Redesigning a minibinder against a Halobacteriales N-acetyltransferase

The target is an N-acetyltransferase from Halobacteriales, or possibly one domain of it: MIVRRASEADAADVQRVARTAWRVDYPEVLNRENAAEAATDWYDDATITQAIERPDTRLYVASLGNEVVGFAHTYVGEDRGDVLRLYVAPGYRQQGVGTALLDRAVTDLFEAGAEAVRAMVLTANDHGRAFYEDAGFELGTEDAETAIDGETHAECRYRLDEAQWAAIEA

The starting binder is: GKSMREELEEVAEEYRETGNFKGAAKAQSEIFKKFAEKSKDIEEVYKLEKEFQYQLLQLAKNQ

Predicted complex (target, then binder):
Amino acid sequence: MIVRRASEADAADVQRVARTAWRVDYPEVLNRENAAEAATDWYDDATITQAIERPDTRLYVASLGNEVVGFAHTYVGEDRGDVLRLYVAPGYRQQGVGTALLDRAVTDLFEAGAEAVRAMVLTANDHGRAFYEDAGFELGTEDAETAIDGETHAECRYRLDEAQWAAIEA
Amino acid sequence: GKSMREELEEVAEEYRETGNFKGAAKAQSEIFKKFAEKSKDIEEVYKLEKEFQYQLLQLAKNQ
């Protein structure tokens, strides 16, 4: 398995991974064709090109053989990094693809000078939440403060500090 | 002009009235691209993108 920075040549494969993940993951909300169409609209060629070309974002692909089976999209801030999106093709899940993408993305963010990395996950996405928790991320203080506001947020924000990451890699 | 949040809120309101998920997703995509090209604070654009994508999915669940 290879994890690398994406190029524009990967755009169709990235769109396919997004489309296939959405078709499977959201059947109770949408029919499968609406989910696939939305993924295509939200991950069109222009969006992918911006993710690759902007100096403050990065796009990574994971490949098995010559097949792209996952991608991660990150934001590179001065003191903070964000994992904006991470998708694995449904047929390749639970084979370490997501972990390999996350490891590369997080390593690169800390090497660029981030003090913390954040990831945002739907509150109802138990598998996504477990994924980040198993990777050593902790629920952010903003979500721990929801009781003060009296509201339940649709997404949770997870955080990993450089010290936590260093301990994991030790 | 209107803020990115204001434009996205209008899409959500039209979706509540029409139930047209395909139209709403496409309208969101155009707004995301427009503000991503214009913005010097791309982090805020991506934050709003995630917020409103999740909101649209939640609205569609209730239909």
């Amino acid at each position: 398995m290879i994890v690398r920075r994406a190029s524009e040549a990967d755009a169709a494969d990235v769109q396919r991974v997004a489309r296939t993940a959405w078709r499977v993951d959201y059947p109770e909300v949408l029919n499968r064709e609406n989910a696939a169409e939305a993924a295509t609209d939200w991950y069109d060629d222009a969006t992918i090109t911006q993710a690759i070309e902007r100096p403050d974002t990065r796009l990574y692909v994971a490949s098995l053989g010559n097949e792209v089976v996952g991608f991660a999209h990150t934001y590179v801030g001065e003191d903070r990094g964000d994992v904006l999106r991470l998708y694995v093709a449904p047929g390749y899940r639970q084979q370490g693809v997501g972990t390999a993408l996350l490891d590369r993305a997080v390593t690169d963010l800390f090497e660029a000078g981030a003090e913390a990395v954040r990831a945002m996950v739907l509150t109802a996405n138990d598998h996504g939440r477990a994924f980040y928790e198993d990777a050593g991320f902790e629920l952010g203080t903003e979500d721990a403060e929801t009781a003060i506001d009296g509201e339940t947020h649709a997404e949770c924000r997870y955080r990993l500090d450089e010290a936590q990451w260093a301990a994991i890699e030790a | 002009g209107k803020s990115m949040r204001e434009e996205l809120e209008e899409v959500a309101e039209e979706y509540r009235e029409t139930g047209n998920f395909k139209g709403a997703a496409k309208a969101q995509s155009e707004i995301f691209k427009k503000f991503a090209e214009k913005s010097k604070d791309i982090e805020e654009v991506y934050k709003l993108e995630k917020e409103f994508q999740y909101q649209l999915l939640q609205l569609a669940k209730n239909q």

Every structure and every effect described here is computed by a predictive model, not measured.

1. The predicted effect of the binder replacement Tyr46→Trp on binding is neutral. Either ring, on helix 3, rests against target Thr57, His73 and Leu84, so the site appears to accept a larger aromatic without rewarding it. The starting design remains the baseline.

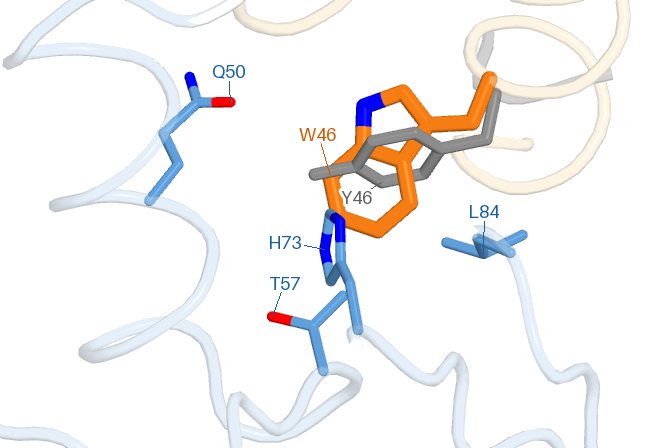
Tyr46→Trp, with the old side chain gray, the new one orange, and target Thr57, His73 and Leu84 blue. Dashes in these pictures mark polar contacts in a single prediction; some don't hold up in repeat predictions, and the text doesn't count them.

2. If we introduce Ala25→Val/Gln58→Lys, the model predicts tighter binding. On helix 2, Ala25 touches target Ala38 and Trp42, whereas valine lies against Asp41 and Trp42. Position 58 has no stable contact before or after. Fuller coverage of the target tryptophan is a plausible cause, though neither replacement is tested alone. Both enter the baseline.

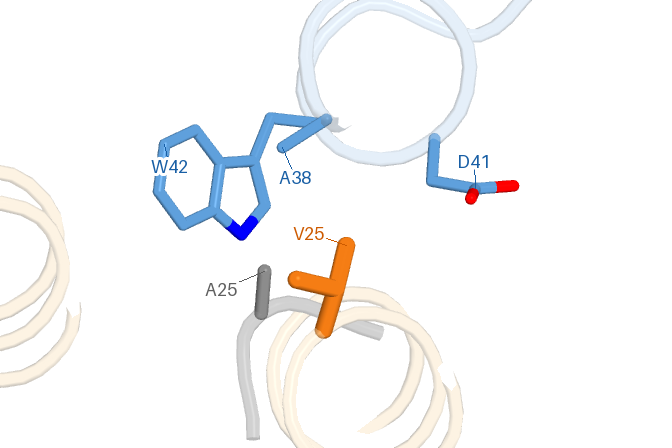
Ala25→Val beside target Ala38, Asp41 and Trp42.

3. For Arg5→Lys/Tyr46→Phe/Lys50→Arg, the model expects binding to fall. Arg50 keeps the salt bridge to target Glu155, but its hydrogen bond moves from the backbone of target Met120 to that of Leu84. Phe46 retains the ring contacts, and position 5 loses a glancing touch on target Thr146. No single cause stands out, and the baseline stays.

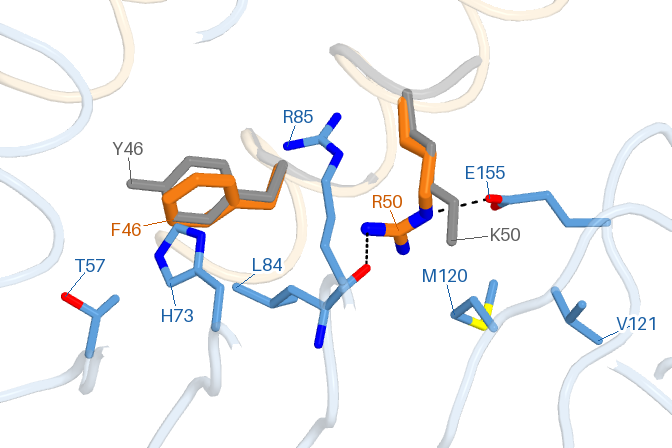
Lys50→Arg and Tyr46→Phe among target His73, Leu84, Met120 and Glu155.

4. The computed binding outlook for Arg5→Ala/Lys50→Met/Glu51→Asn is strongly negative. The binder cannot be placed reliably, so its new contacts are unknown. Methionine can form neither the hydrogen bond of Lys50 to target Met120 nor its salt bridge to target Glu155, which may contribute. Nothing is kept.

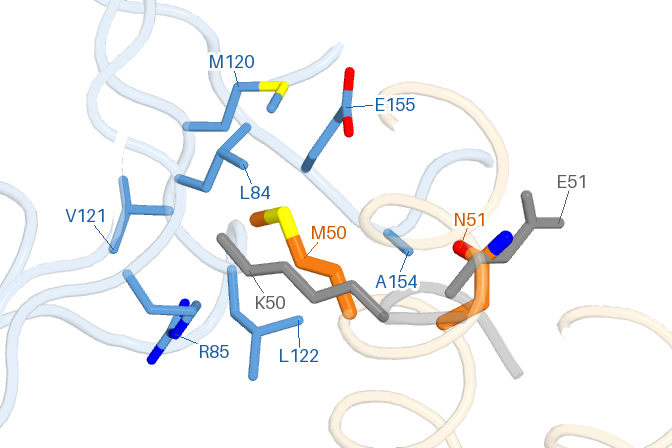
Lys50→Met and Glu51→Asn near target Arg85, Met120 and Glu155.

5. Glu43→Arg/Tyr54→Phe makes essentially no difference to predicted complex formation. Position 43 trades salt bridges with target Arg80 and Arg118 for like-charge proximity, but gains packing on target Tyr75. Phe54 keeps target Tyr26 and Leu122 and adds Ile148. Gains and losses may cancel, and the baseline is unchanged.

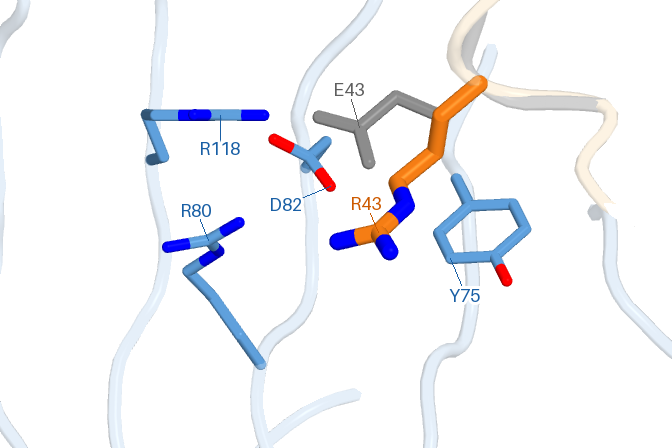
Glu43→Arg with target Tyr75, Arg80, Asp82 and Arg118.

6. With Phe32→Tyr/Tyr46→Arg/Lys47→Phe, the binder is expected to grip the target far less well. No dependable arrangement of the complex emerges. In the baseline, Phe32 grazes target Trp42, Lys47 lies near target Arg157, and Tyr46 covers target His73 and Leu84. Exchanging that last ring for a charge may be costly. All three are discarded.

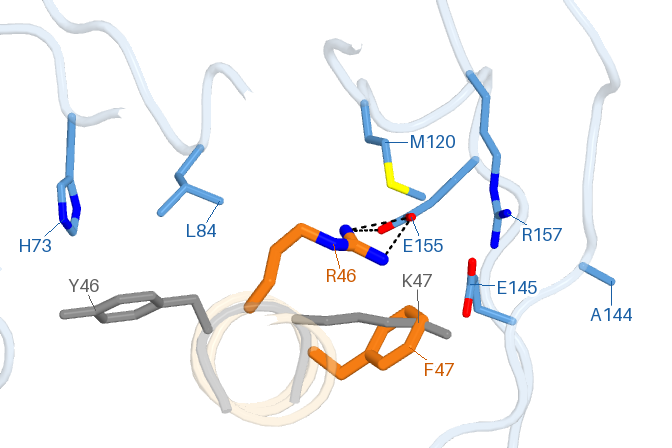
Tyr46→Arg and Lys47→Phe near target His73, Leu84, Met120 and Arg157.

7. The modelled effect of Lys33→Arg/Glu43→Pro/Gln55→His on binding is favorable. Arg33 preserves the salt bridge to target Asp44. Pro43 gives up glutamate's salt bridges but nestles against target Tyr75, Asp82 and Leu84, removing a negative charge beside that aspartate. His55 reaches target Asp149, where glutamine had no lasting partner. Either new contact could help, and all three replacements join the baseline.

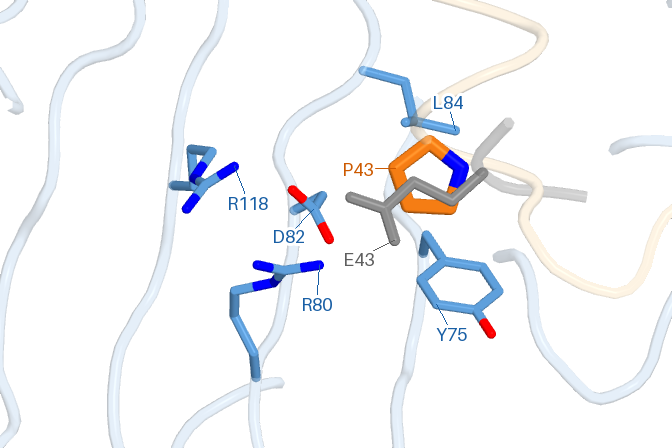
Glu43→Pro beside target Tyr75, Asp82 and Leu84.

8. If we introduce Arg16→Gly/Glu49→Met/Lys58→Arg, predicted binding becomes much looser. The binder's placement is uncertain. Methionine cannot keep the salt bridge from Glu49 to target Arg85, arginine may disturb the one Lys58 now makes with target Glu151, and glycine may destabilize helix 1. These possibilities cannot be separated, and the baseline stands.

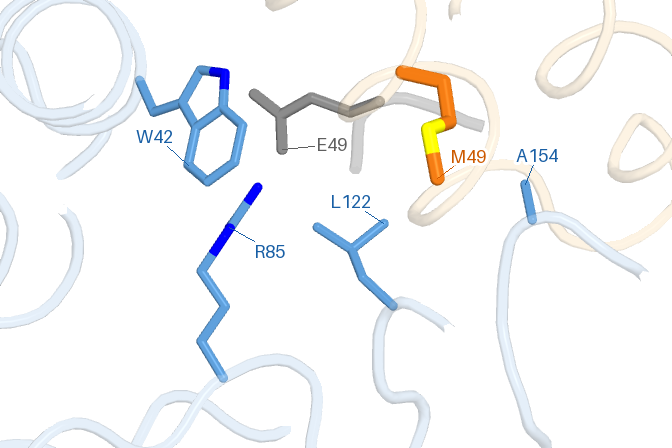
Glu49→Met near target Trp42 and Arg85.

9. For Phe21→Trp/His55→Asn, the model expects binding to fall sharply. It finds no trustworthy pose. Tryptophan may be too bulky where Phe21 meets target Asn34 and Ala38, or asparagine may lose histidine's contact with target Asp149. Neither is retained.

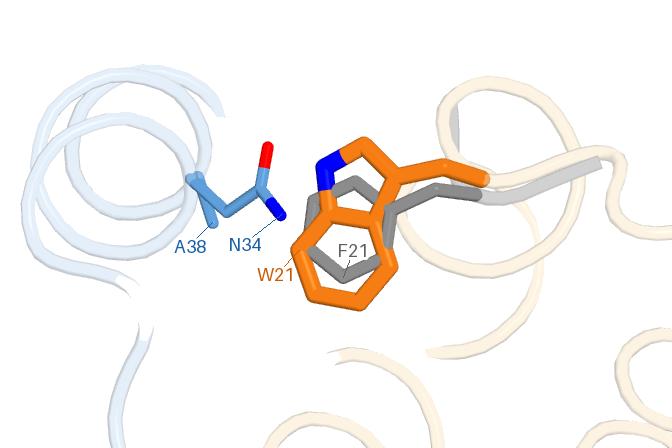
Phe21→Trp, laid onto the baseline pose, beside target Asn34 and Ala38.

10. The predicted binding outlook for Lys47→Arg/Leu48→Asp/Ala60→Lys is strongly negative. The complex is too uncertain to interpret. In the baseline, Lys47 pairs with target Glu145, Leu48 brushes target Ile148, and Ala60 has no regular partner. Aspartate may suit leucine's nonpolar neighbor or the helix poorly, but this is conjecture. The set is dropped.

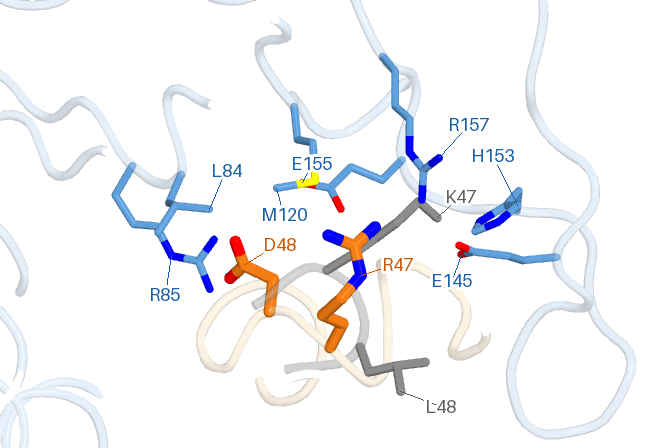
Lys47→Arg and Leu48→Asp, laid onto the baseline pose, near target Met120, Glu145 and His153.

11. Ala36→Val brings a gain in predicted complex formation. Alanine's backbone hydrogen bond to target Arg54 gives way to light contact with target Gln50 and Arg54, while binder His55 gains a hydrogen bond to target Asp149. These small changes do not clearly explain the result. Val36 enters the baseline.

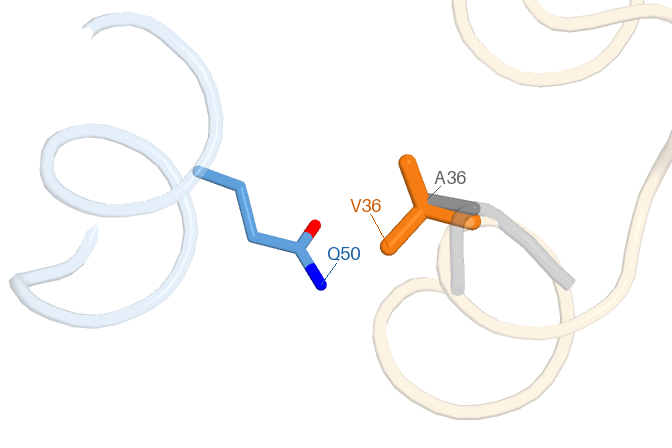
Ala36→Val beside target Gln50.

12. With Arg33→Lys/Ile42→Met/Leu57→Arg, the binder's modelled grip is far worse. Leu57 sits in a hydrophobic cluster of target Trp22, Tyr26, Val29, Leu30 and Trp42. Arginine retains only Tyr26 of these and hydrogen-bonds to the backbone of target Asp25. Lys33 still pairs with target Asp44 and Met42 still touches target Tyr75, so the vacated cluster is the likeliest cause. The baseline stays.

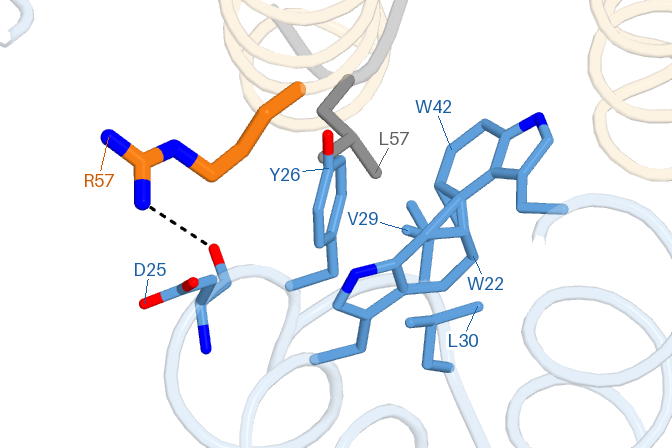
Leu57→Arg among target Trp22, Asp25, Tyr26, Val29, Leu30 and Trp42.

13. The predicted effect of Glu51→Leu on binding is severely detrimental. Glutamate lies against target Ala154 and Glu155 despite the like charge, whereas leucine hardly reaches Glu155. The binder shifts, and helix 1 loses contacts with target Thr146 and Ile148. Removing an apparent repulsion therefore need not help, and Glu51 is retained.

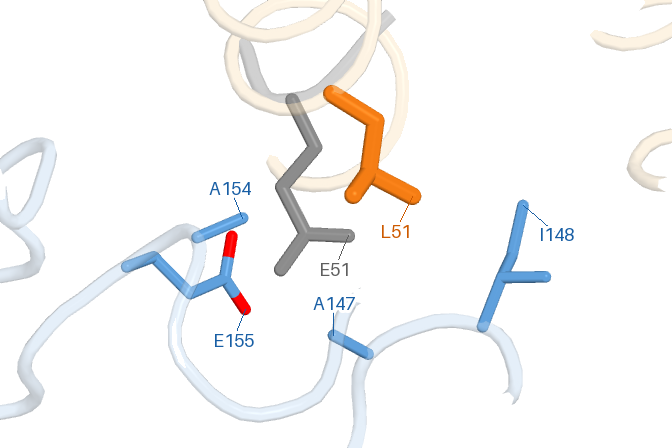
Glu51→Leu near target Ile148, Ala154 and Glu155.

14. If we introduce Lys61→Asn, we should expect much looser binding. Lysine forms a salt bridge with target Glu28, while the shorter, neutral asparagine finds no stable partner and the binder moves. Lys61 probably tethers the end of helix 3, and it stays in the baseline.

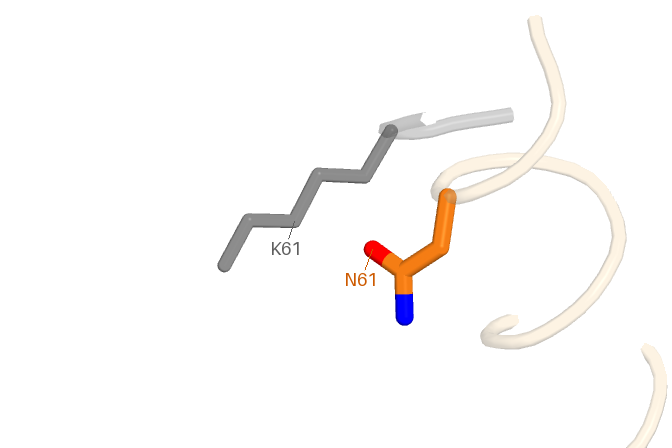
Lys61→Asn, with the old binder laid onto the new pose and no target residue near enough to draw.

15. For Lys47→Arg, the model expects binding to hold. Both side chains touch target Met120, and arginine exchanges the salt bridge with target Glu145 for a hydrogen bond to Thr146 and packing on Ala144 and Glu155. This tolerance suggests that the loss in design 10 involves its other replacements. The baseline keeps lysine.

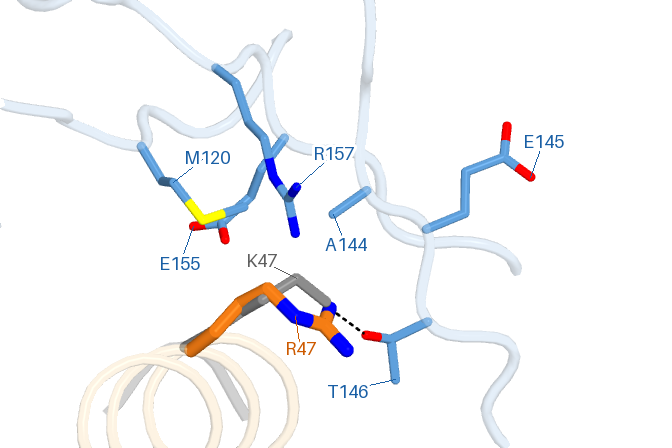
Lys47→Arg with target Met120, Glu145, Thr146 and Glu155.

16. The modelled binding outlook for Leu48→Phe/Phe52→Ile/His55→Trp is strongly negative. Positions 48 and 52 both leave target Ile148, and Ile52 meets target Trp42, which loses its contacts with binder Val25 and Gln28. Trp55 touches target Ile148 and Asp149 but lacks histidine's hydrogen bond. Either disturbance could matter, and nothing is carried forward.

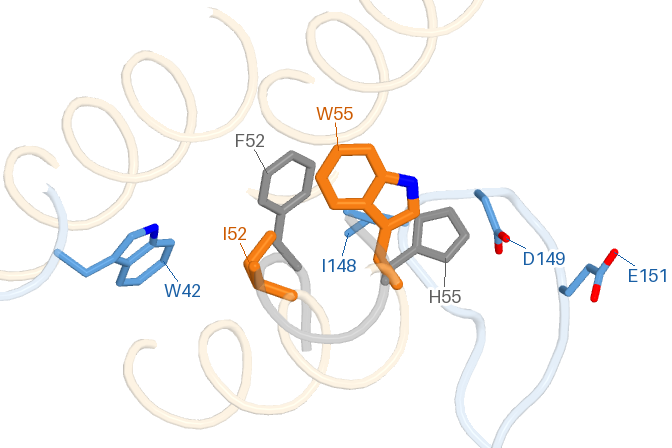
His55→Trp and Phe52→Ile with target Trp42, Ile148 and Asp149.

17. Leu8→Ile/Lys47→Leu/Lys50→Gln brings a large loss in predicted complex formation. Leu47 and Gln50 preserve much of the packing but lose the salt bridges to target Glu145 and Glu155, respectively, along with the hydrogen bond to target Met120. Ile8 loses target Ile148. Removing two positive charges beside acidic residues may be responsible. The baseline is unchanged.

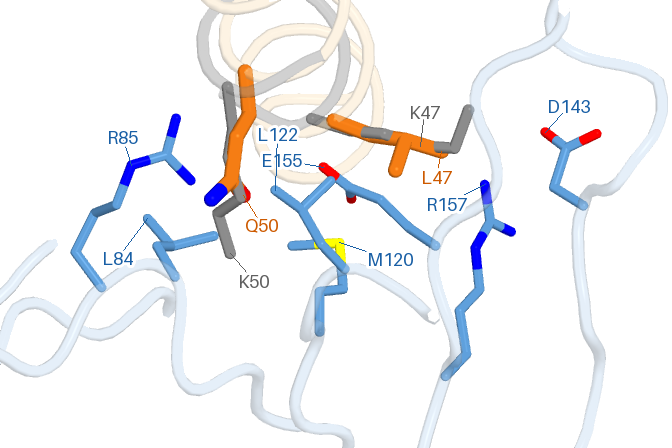
Lys50→Gln and Lys47→Leu among target Arg85, Met120, Leu122 and Glu155.

18. With Ala12→Phe/Phe52→Ala/Tyr54→Ile, the binder is predicted to grip the target better. Position 12 on helix 1, previously without a partner, now covers target Ile148 and Asp149, while Ala52 only skims Ile148. Ile54 keeps target Tyr26 and Leu122 and adds Trp22. Removing one phenylalanine may make room for the other, although the contributions are not separated. All three enter the baseline.

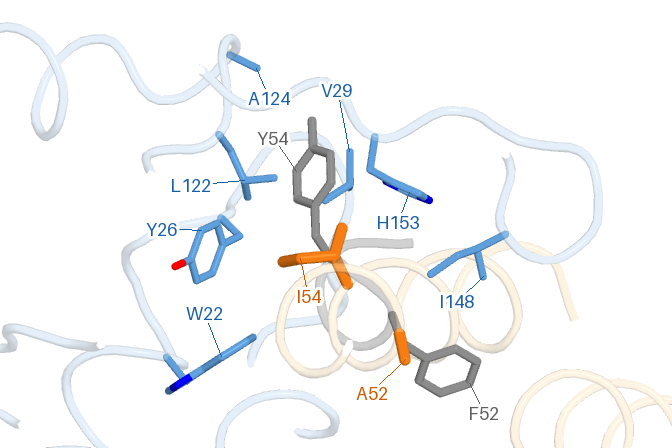
Tyr54→Ile and Phe52→Ala with target Trp22, Tyr26, Leu122 and Ile148.

19. The computed effect of Phe12→Lys/His55→Tyr on binding is detrimental. Lys12 loses the ring's contacts with target Ile148 and Asp149. His55 hydrogen-bonds to target Asp149 and His153, whereas tyrosine only brushes Ile148 and His153. Both replacements appear to release the same target loop, and neither is kept.

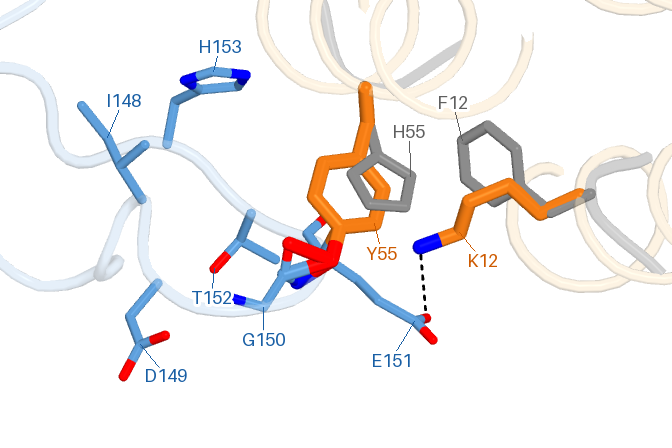
His55→Tyr and Phe12→Lys beside target Ile148, Asp149, Glu151 and His153.

Design 18 is the best overall, with predicted binding far better than at the start and a confidently modelled interface: GKSMREELEEVFEEYRETGNFKGAVKAQSEIFRKFVEKSKDIPEVYKLEKEAQIHLLKLAKNQ

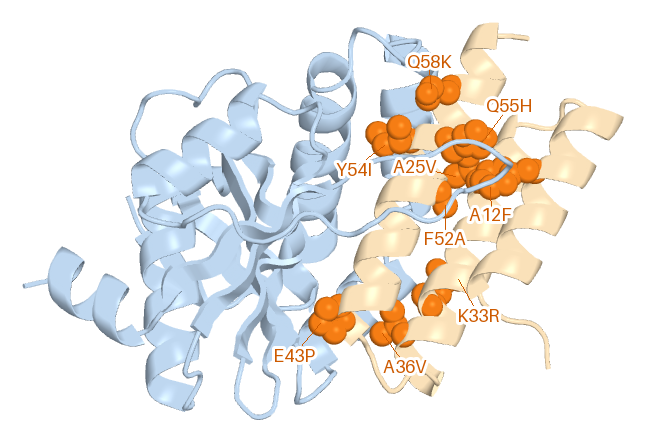
The final complex, with the target pale blue, the binder pale orange, and side chains that differ from the start as orange spheres.

The predictions favor a binder whose helix 3 supplies most of the nonpolar contact: leucine at 57 against target Trp22, Leu30 and Trp42, a hydrophobic side chain at 54, and an aromatic at 46 against target His73 and Leu84. Helix 2 supports it with Phe21, Val25 and Val36. The target loop from Ile148 to His153 appears best served by a phenyl ring at binder position 12 and a hydrogen-bonding histidine at 55, while compact Pro43 suits target Tyr75 and Asp82. Of the retained replacements, only Val36 is tested alone.

Around this core, the predictions favor binder Lys61 near target Glu28, Glu51 despite its acidic neighbor, and either lysine or arginine at 47. Evidence from combined replacements also supports keeping binder Lys50, and Glu49 opposite target Arg85. The changes to avoid are leucine at 51 and asparagine at 61 and, less certainly, charged side chains at 12, 46, 48 or 57, neutral ones at 50, and larger rings at 21 or 55.